An exposed β-strand edge poses a double problem for a binder: its backbone needs hydrogen-bond partners in exact register, while the surface around it mixes oily and charged side chains. The target here, a bacterial UspA domain-containing protein, presents such an edge between helices.

Target sequence: MIKYSKIAVGTDGSETSMAAVRAAASLARLYEAKLVIMSAWHAASGPLLNSSHPDLASVAVSEEEAAEQQLLKAKAAAEEEGVSEIELRKVAGVPAEAMTKEVQETGIDLLVVGNKGINTLTGRVFGNIPTEVVRSSSVNVMIVNTAEHGS

Starting design, a 65-residue minibinder: GKIKRVIELRYNPSKDPDDDTYGVVVREYDEDQDDVLDEILQEMQDELDEQEEEYSGSELLDVLQ

Modelled complex:
Amino acid sequence: MIKYSKIAVGTDGSETSMAAVRAAASLARLYEAKLVIMSAWHAASGPLLNSSHPDLASVAVSEEEAAEQQLLKAKAAAEEEGVSEIELRKVAGVPAEAMTKEVQETGIDLLVVGNKGINTLTGRVFGNIPTEVVRSSSVNVMIVNTAEHGS
Amino acid sequence: GKIKRVIELRYNPSKDPDDDTYGVVVREYDEDQDDVLDEILQEMQDELDEQEEEYSGSELLDVLQ
């Protein structure tokens, strides 16, 4: 029997990602597992962060603060599902790459992502995130179906 | 090539957690068949499984082993 002990879920603050967070929290309750909620934030490349361009440093701080707010929103949603142990993690970089690297390095054994928020955005910006996550993940990936009519 | 899984989940919460139900579709693919994975992921984005079985929490744990 496969038993998950540390379940991760990614959030970008969207309602689609909150459905994934709630599903992951429910699974964590069933497995008596820890839930790790991750939000990726995109910092400027190292040379730009080390430059004399203070405006870029201010943008990086604002994006990190947005990731923290996304995590707090997701934590509240997860708590409503009754999970007892929640960790919040900000990961820096391209979302799929950053999440799968964090998963490899921290003993996470299930990765949960949503499916429909990606397709309802204007174009294909997030259309490859589930594909890239599934291809590169070293652990099982669960895709939460969030298909509500009218979305 | 190694056989891998991708799992689609629908979560149906209830007031009592013991009454929660889960819709589950498990798809298996050979990791060397990239086109099959792309097709699976496209189906998961485009369609709901109208004949999807609903499981209790304990049934879900058995299905996911």
């Amino acid at each position: 029997m496969i038993k998950y002990s540390k379940i991760a879920v990614g959030t970008d603050g969207s309602e689609t990602s909150m459905a994934a967070v709630r599903a992951a929290a429910s699974l964590a309750r069933l497995y008596e597992a820890k839930l790790v909620i991750m939000s990726a934030w995109h910092a400027a490349s190292g040379p730009l962060l080390n430059s004399s361009h203070p405006d870029l440093a201010s943008v990086a701080v604002s994006e990190e603060e947005a990731a923290e707010q996304q995590l707090l929103k997701a934590k509240a949603a997860a708590e409503e599902e009754g999970v007892s142990e929640i960790e919040l993690r900000k990961v820096a970089g391209v979302p799929a790459e950053a999440m799968t690297k964090e998963v490899q390095e921290t003993g996470i054994d299930l990765l949960v992502v949503g499916n429909k928020g990606i397709n309802t955005l204007t174009g294909r910006v997030f259309g490859n995130i589930p594909t890239e996550v599934v291809r590169s993940s070293s652990v099982n990936v669960m895709i939460v179906n969030t298909a509500e009519h009218g979305s | 090539g190694k056989i891998k899984r991708v799992i689609e989940l629908r979560y149906n919460p209830s007031k009592d957690p013991d009454d929660d139900t889960y819709g589950v579709v498990v798809r298996e693919y050979d990791e060397d068949q990239d086109d099959v994975l792309d097709e699976i992921l496209q189906e998961m984005q485009d369609e709901l499984d109208e004949q999807e079985e609903e499981y209790s929490g304990s049934e879900l744990l058995d299905v996911l082993q």

All structures and effects on binding are computed predictions, not measurements. At the outset, the binder's first strand pairs with target Val141, Ile143 and Asn145. Each candidate is made from the running best, initially this design, and compared with it. Mutations are always in the binder, and the partners named for them belong to the target.

The first candidate changes aspartate 20 to proline and glutamate 47 to isoleucine. Asp20, in a loop, forms a salt bridge with target Arg29, while Glu47, in the first helix, has no steady partner. The change is predicted to hurt binding severely, and no reliable bound arrangement emerges. Losing the charge pair or stiffening the loop could be responsible, as could Ile47.

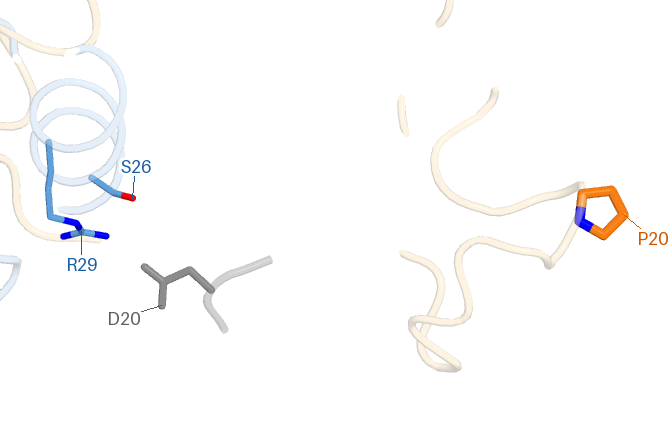
Aspartate 20 to proline is overlaid on the earlier pose, with the old side chain gray, the new one orange, and target Ser26 and Arg29 blue. Only one of the repeated predictions is pictured each time, with dashes for its possible hydrogen bonds; the discussion ignores those that don't recur across predictions.

Next come tyrosine 11 to threonine and leucine 61 to phenylalanine. Tyr11, on the first strand, lies against target Arg22, Ala23 and Ser26 and hydrogen-bonds to Glu81; Leu61, in the second helix, touches Tyr31. With both mutations, predicted binding comes out far weaker. The binder cannot be placed with confidence, perhaps because threonine is too short to replace the ring.

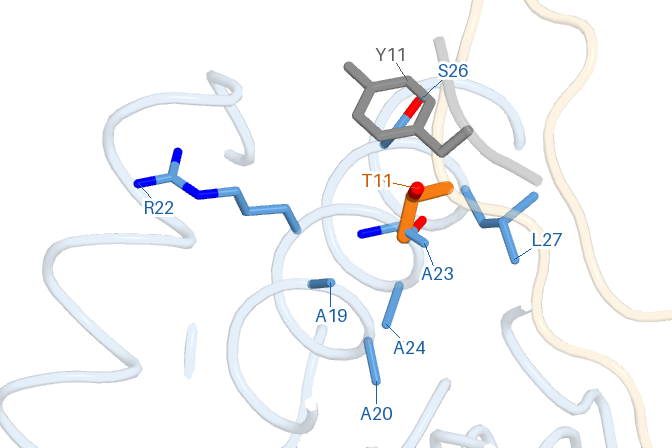
Tyrosine 11 to threonine is overlaid on the earlier pose near target Arg22, Ala23 and Ser26.

Leucine 41 to histidine is paired with leucine 61 to tryptophan. Leu41, in the first helix, rests on target Thr131, and Leu61 on Tyr31. The model says the pair weakens the interface. His41 meets Gly127 instead, and Trp61 spreads over Lys3, Leu30 and Tyr31. The wider contact may not repay the cost of added bulk or of a polar group at position 41.

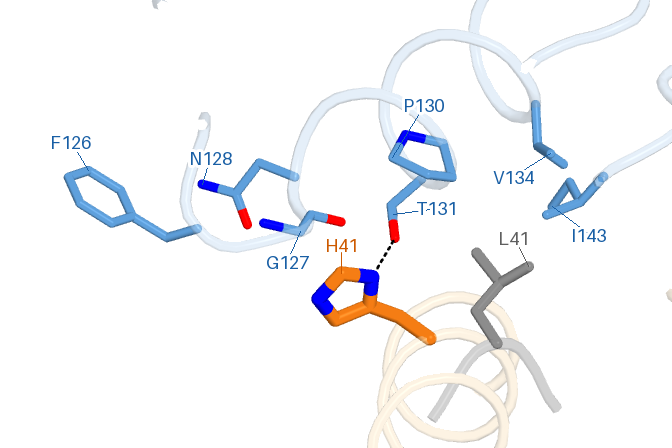
Leucine 41 to histidine appears with target Phe126, Gly127 and Thr131.

Glutamine 45 to methionine alters a first-helix residue whose backbone hydrogen-bonds to target Lys116. With methionine in place, predicted binding rises, and this candidate becomes the running best. Met45 only grazes Asn115 and Asn145, while binder Pro17 settles against target Arg29 and binder Asp38 against Thr131. The benefit may come from a small resettling of the binder, since the local contacts hardly explain it.

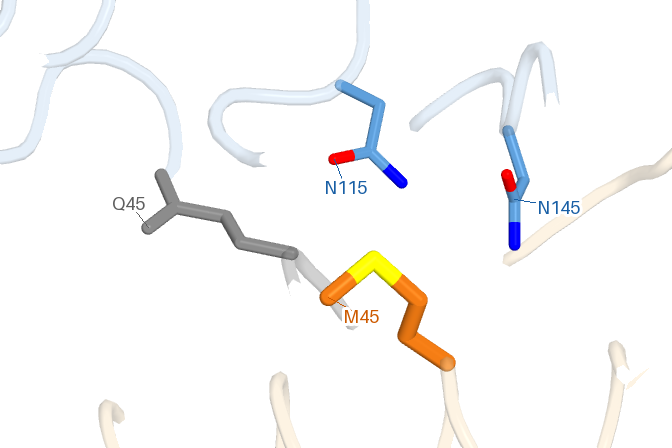
Glutamine 45 to methionine is shown near target Asn115 and Asn145, with the old binder overlaid on the new pose.

Another candidate combines tyrosine 11 to arginine with glutamine 65 to leucine. Tyr11 still covers target Arg22, Ala23 and Ser26 and bonds to Glu81; the terminal Gln65 touches Met1. The prediction marks this as a worse binder. Leu65 keeps Met1, and Arg11 forms a salt bridge with Glu81 but packs against Ala23 alone. A charge pair seems a poor exchange for the ring's broad coverage.

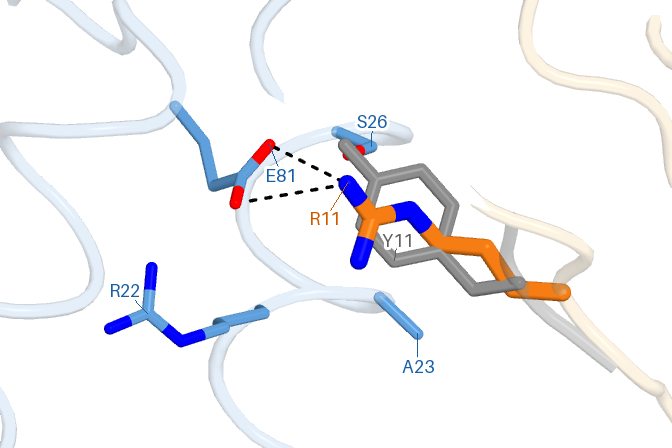
Tyrosine 11 to arginine appears with target Arg22, Ala23, Ser26 and Glu81.

Arginine 10 to threonine and leucine 41 to glutamine are evaluated together. Arg10, on the first strand, brushes target Asn145, and Leu41 lies against Thr131 and Ile143. The result is modelled as a far looser binder. Thr10 keeps the glancing contact, while Gln41 hydrogen-bonds to Thr131 but leaves Ile143. An amide is costly to strip of water, and may suit this partly oily patch poorly.

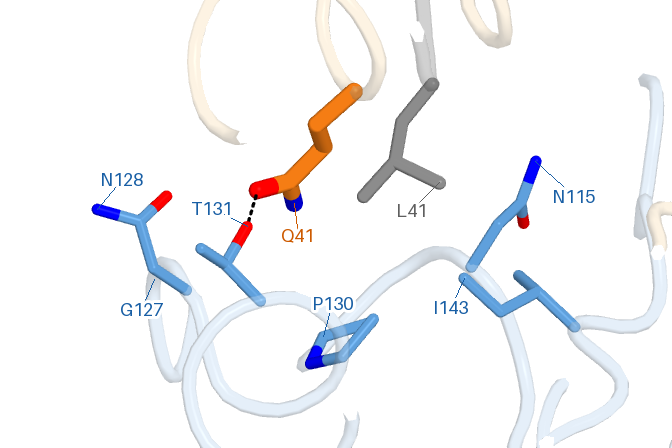
Leucine 41 to glutamine appears with target Thr131 and Ile143.

Aspartate 18 to threonine accompanies aspartate 38 to threonine. The loop residue Asp18 forms a salt bridge with target Arg29, and Asp38, in the first helix, hydrogen-bonds to Asn128 and Thr131. The change is expected to hurt binding. Thr18 has no lasting partner, and Thr38 bonds to Arg135 instead. Removing negative charge near these arginines plausibly costs attraction, although neither mutation is tested alone.

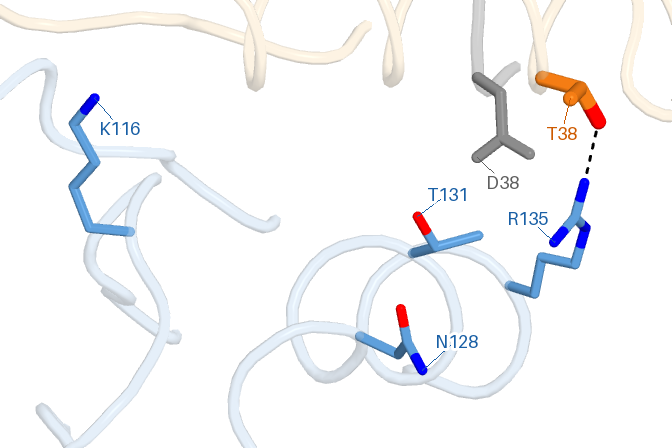
Aspartate 38 to threonine appears with target Asn128, Thr131 and Arg135.

The next mutations are tyrosine 22 to leucine and leucine 41 to isoleucine. Tyr22, on the second strand, hydrogen-bonds to target Ser26 and leans on Leu30; Leu41 touches Thr131 and Ile143. With these, computed binding comes out far weaker. Ile41 keeps those partners and adds Val134, whereas Leu22 loses steady contact. That points toward the missing tyrosine, though β-branched isoleucine may also strain the helix.

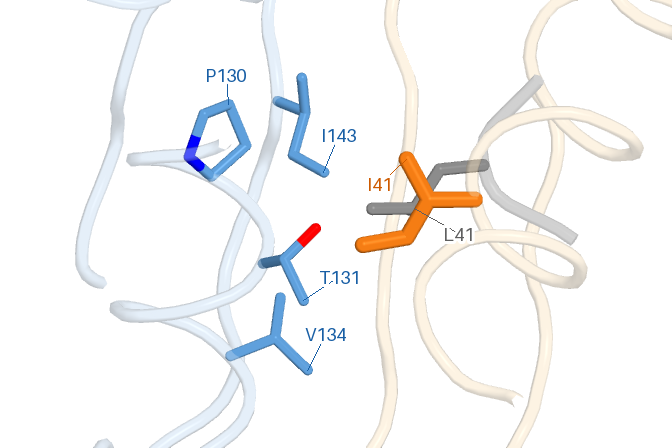
Leucine 41 to isoleucine appears with target Thr131, Val134 and Ile143.

Proline 13 to asparagine changes a loop residue that just reaches target Glu81. The model says this greatly weakens the interface. Asn13 gains a hydrogen bond to Glu81, but contacts shift elsewhere, with binder Pro17 losing its packing against Arg29 and binder Lys4 its bond to Arg135. Proline's rigid ring may hold the loop in a useful shape.

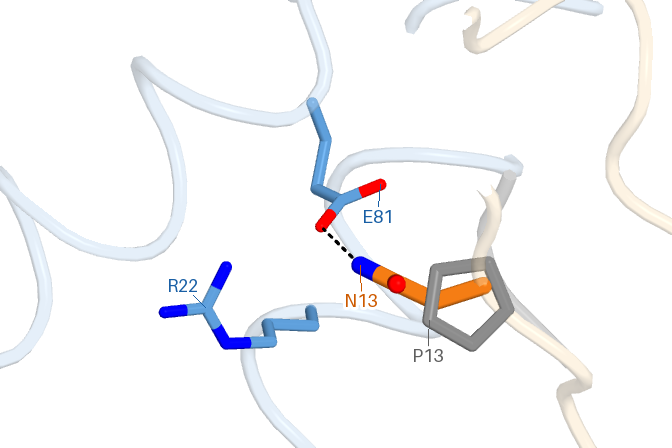
Proline 13 to asparagine appears with target Arg22 and Glu81.

Lysine 4 to arginine comes with leucine 64 to lysine. Lys4, on the first strand, hydrogen-bonds to the backbone of target Val134 and Arg135; Leu64, in the second helix, skims Ile2, Tyr31 and Met142. With both in place, predicted binding falls sharply, and no dependable pose remains. Arginine may fit those carbonyls poorly, or Lys64 may bring charge too near an oily surface.

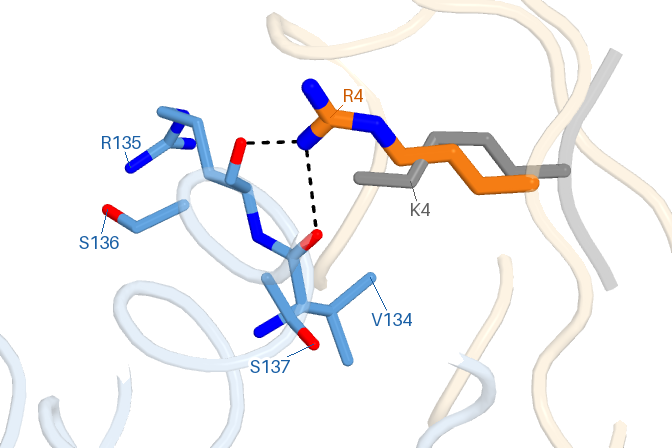
Lysine 4 to arginine appears with target Val134, Arg135, Ser136 and Ser137.

Proline 17 to lysine is combined with glutamate 28 to aspartate. Pro17, in a loop, meets target Arg29 through packing and a backbone hydrogen bond; Glu28, on the second strand, has no steady partner. This is predicted to be a better binder, and both mutations carry forward. Lys17 lies along Arg29 and forms a salt bridge with Glu81, while binder Arg5 gains backbone bonds to Asn140 and Val141. Lysine seems the likelier contributor, since Asp28 makes no lasting contact, but the two are not separated.

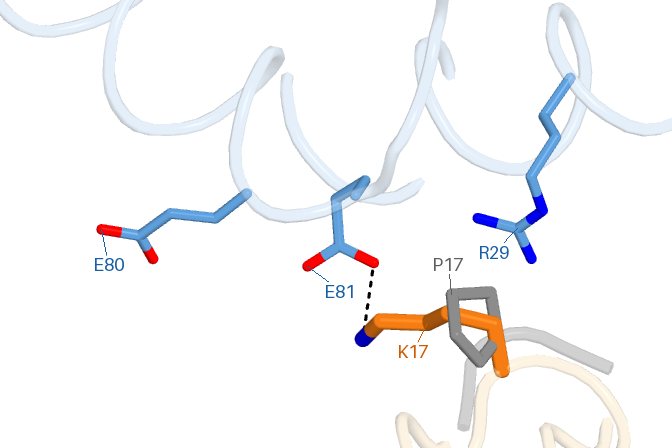
Proline 17 to lysine appears with target Arg29, Glu80 and Glu81.

Lysine 4 to tyrosine and aspartate 38 to glutamine follow. Lys4 now bonds to the backbone of target Val134, Arg135 and Ser137, and Asp38 to Thr131. The candidate is computed to be a far looser binder, with no trustworthy placement. Tyrosine probably cannot mimic an ammonium group nested among carbonyls at a helix end, though Gln38 may share the blame.

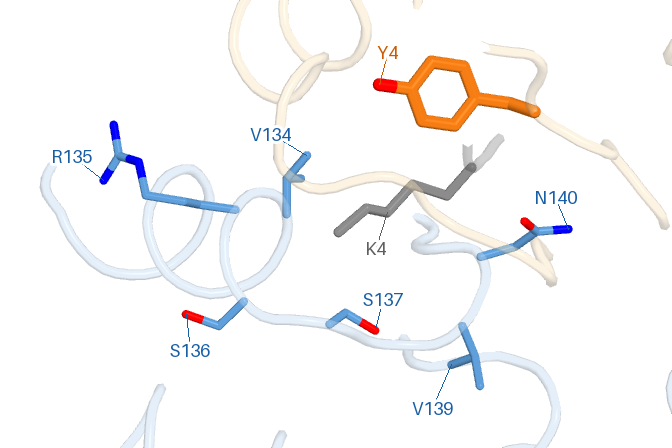
Lysine 4 to tyrosine is overlaid on the earlier pose near target Val134, Arg135 and Ser137.

Glutamate 8 to leucine is paired with glutamate 54 to proline. Glu8, on the first strand, rests on target Ile143, while Glu54, in a loop, makes no steady contact. The change is predicted to help binding, and both mutations join the running best. Leu8 touches Phe126 as well as Ile143, an oily setting that should suit it better than a carboxylate. Pro54 finds no partner but might stiffen its loop.

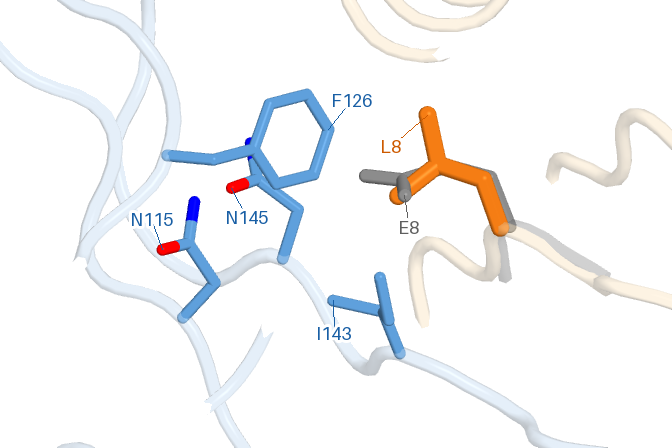
Glutamate 8 to leucine appears with target Phe126 and Ile143.

Leucine 61 to valine shortens a side chain lying on target Leu30 and Tyr31. With valine, predicted binding comes out about equal to the running best, which is retained. Val61 keeps only Tyr31, and binder Leu64 loses its contact with that ring, suggesting that this peripheral packing has some slack.

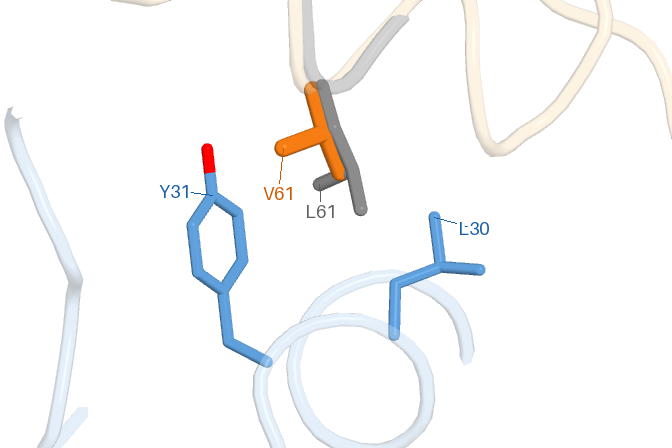
Leucine 61 to valine appears with target Leu30 and Tyr31.

Leucine 9 to tyrosine accompanies tyrosine 22 to methionine. Leu9, on the first strand, covers target Met142 and pairs with the backbone of Ile143 and Asn145; Tyr22 engages Ser26 and Leu30. The model says the pair greatly weakens the interface. Tyr9 adds Ala23 and Val144, but Met22 has no steady partner, and binder Tyr11 loses its packing against Arg22, Ala23 and Ser26. The new ring may displace Tyr11, compounding the loss of Tyr22.

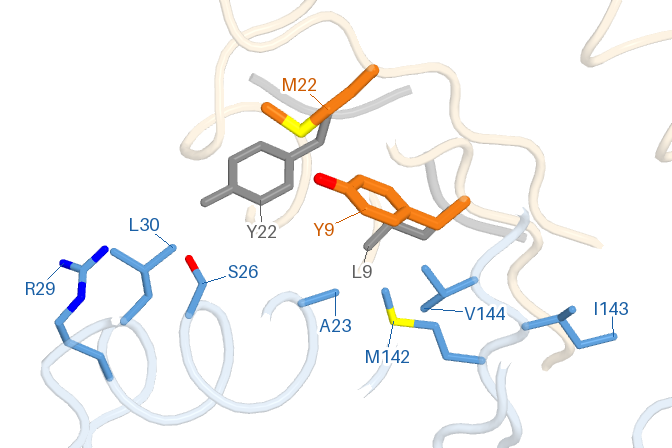
Leucine 9 to tyrosine and tyrosine 22 to methionine appear with target Ala23, Ser26, Leu30 and Met142.

Leucine 37 to asparagine replaces a first-helix residue nestled against target Val134 and Arg135. With asparagine in place, predicted binding falls. Asn37 only brushes Thr131 and Arg135, and binder Asp34 loses its salt bridge to Arg135. Leucine probably both covers the valine and steadies the arginine for charge pairing.

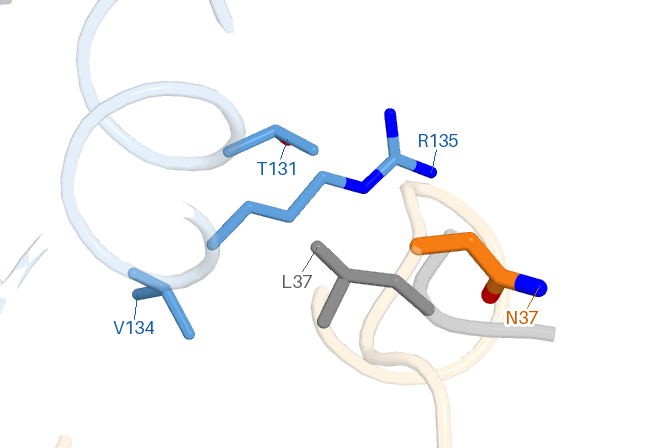
Leucine 37 to asparagine appears with target Thr131, Val134 and Arg135.

The best design overall carries glutamate 8 to leucine, proline 17 to lysine, glutamate 28 to aspartate, glutamine 45 to methionine and glutamate 54 to proline. It is predicted to bind far better than the start, with a confidently modelled interface.

Final sequence: GKIKRVILLRYNPSKDKDDDTYGVVVRDYDEDQDDVLDEILQEMMDELDEQEEPYSGSELLDVLQ

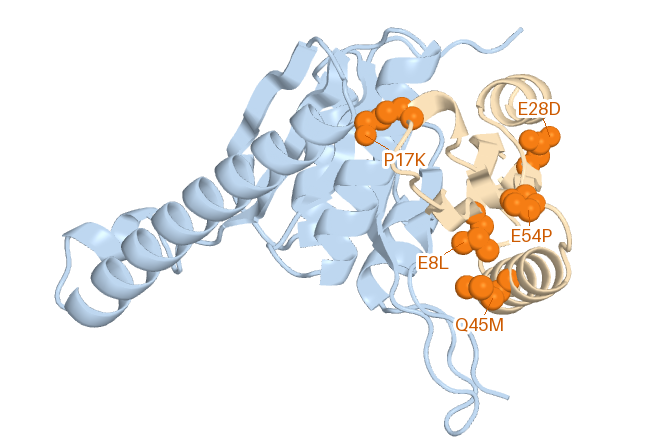
The final complex shows the target in pale blue and the binder in pale orange, with mutated side chains as orange spheres.

The predictions favor a binder whose residues 5, 7 and 9 pair their backbones with target Val141, Ile143 and Asn145. On one flank, they favor nonpolar side chains at binder positions 8, 37, 41 and 45, covering target Val125, Phe126, Thr131, Val134 and Ile143. Beside these, binder Lys4 caps the target helix and binder Asp34 pairs with Arg135. On the other flank, they favor tyrosines at 11 and 22, which supply both packing and hydrogen bonds, and a loop with Pro13, Lys17 and its aspartates near target Arg29 and Glu81. Leucine or valine serves at 61.

The changes to avoid are replacing Pro13 or making Leu37 polar and, on the less certain evidence of paired mutations, replacing Lys4, Leu41 or either of those tyrosines, removing aspartates near the target's arginines, or putting large rings at 9 or 61. In these predictions, a new hydrogen bond seldom repays lost packing.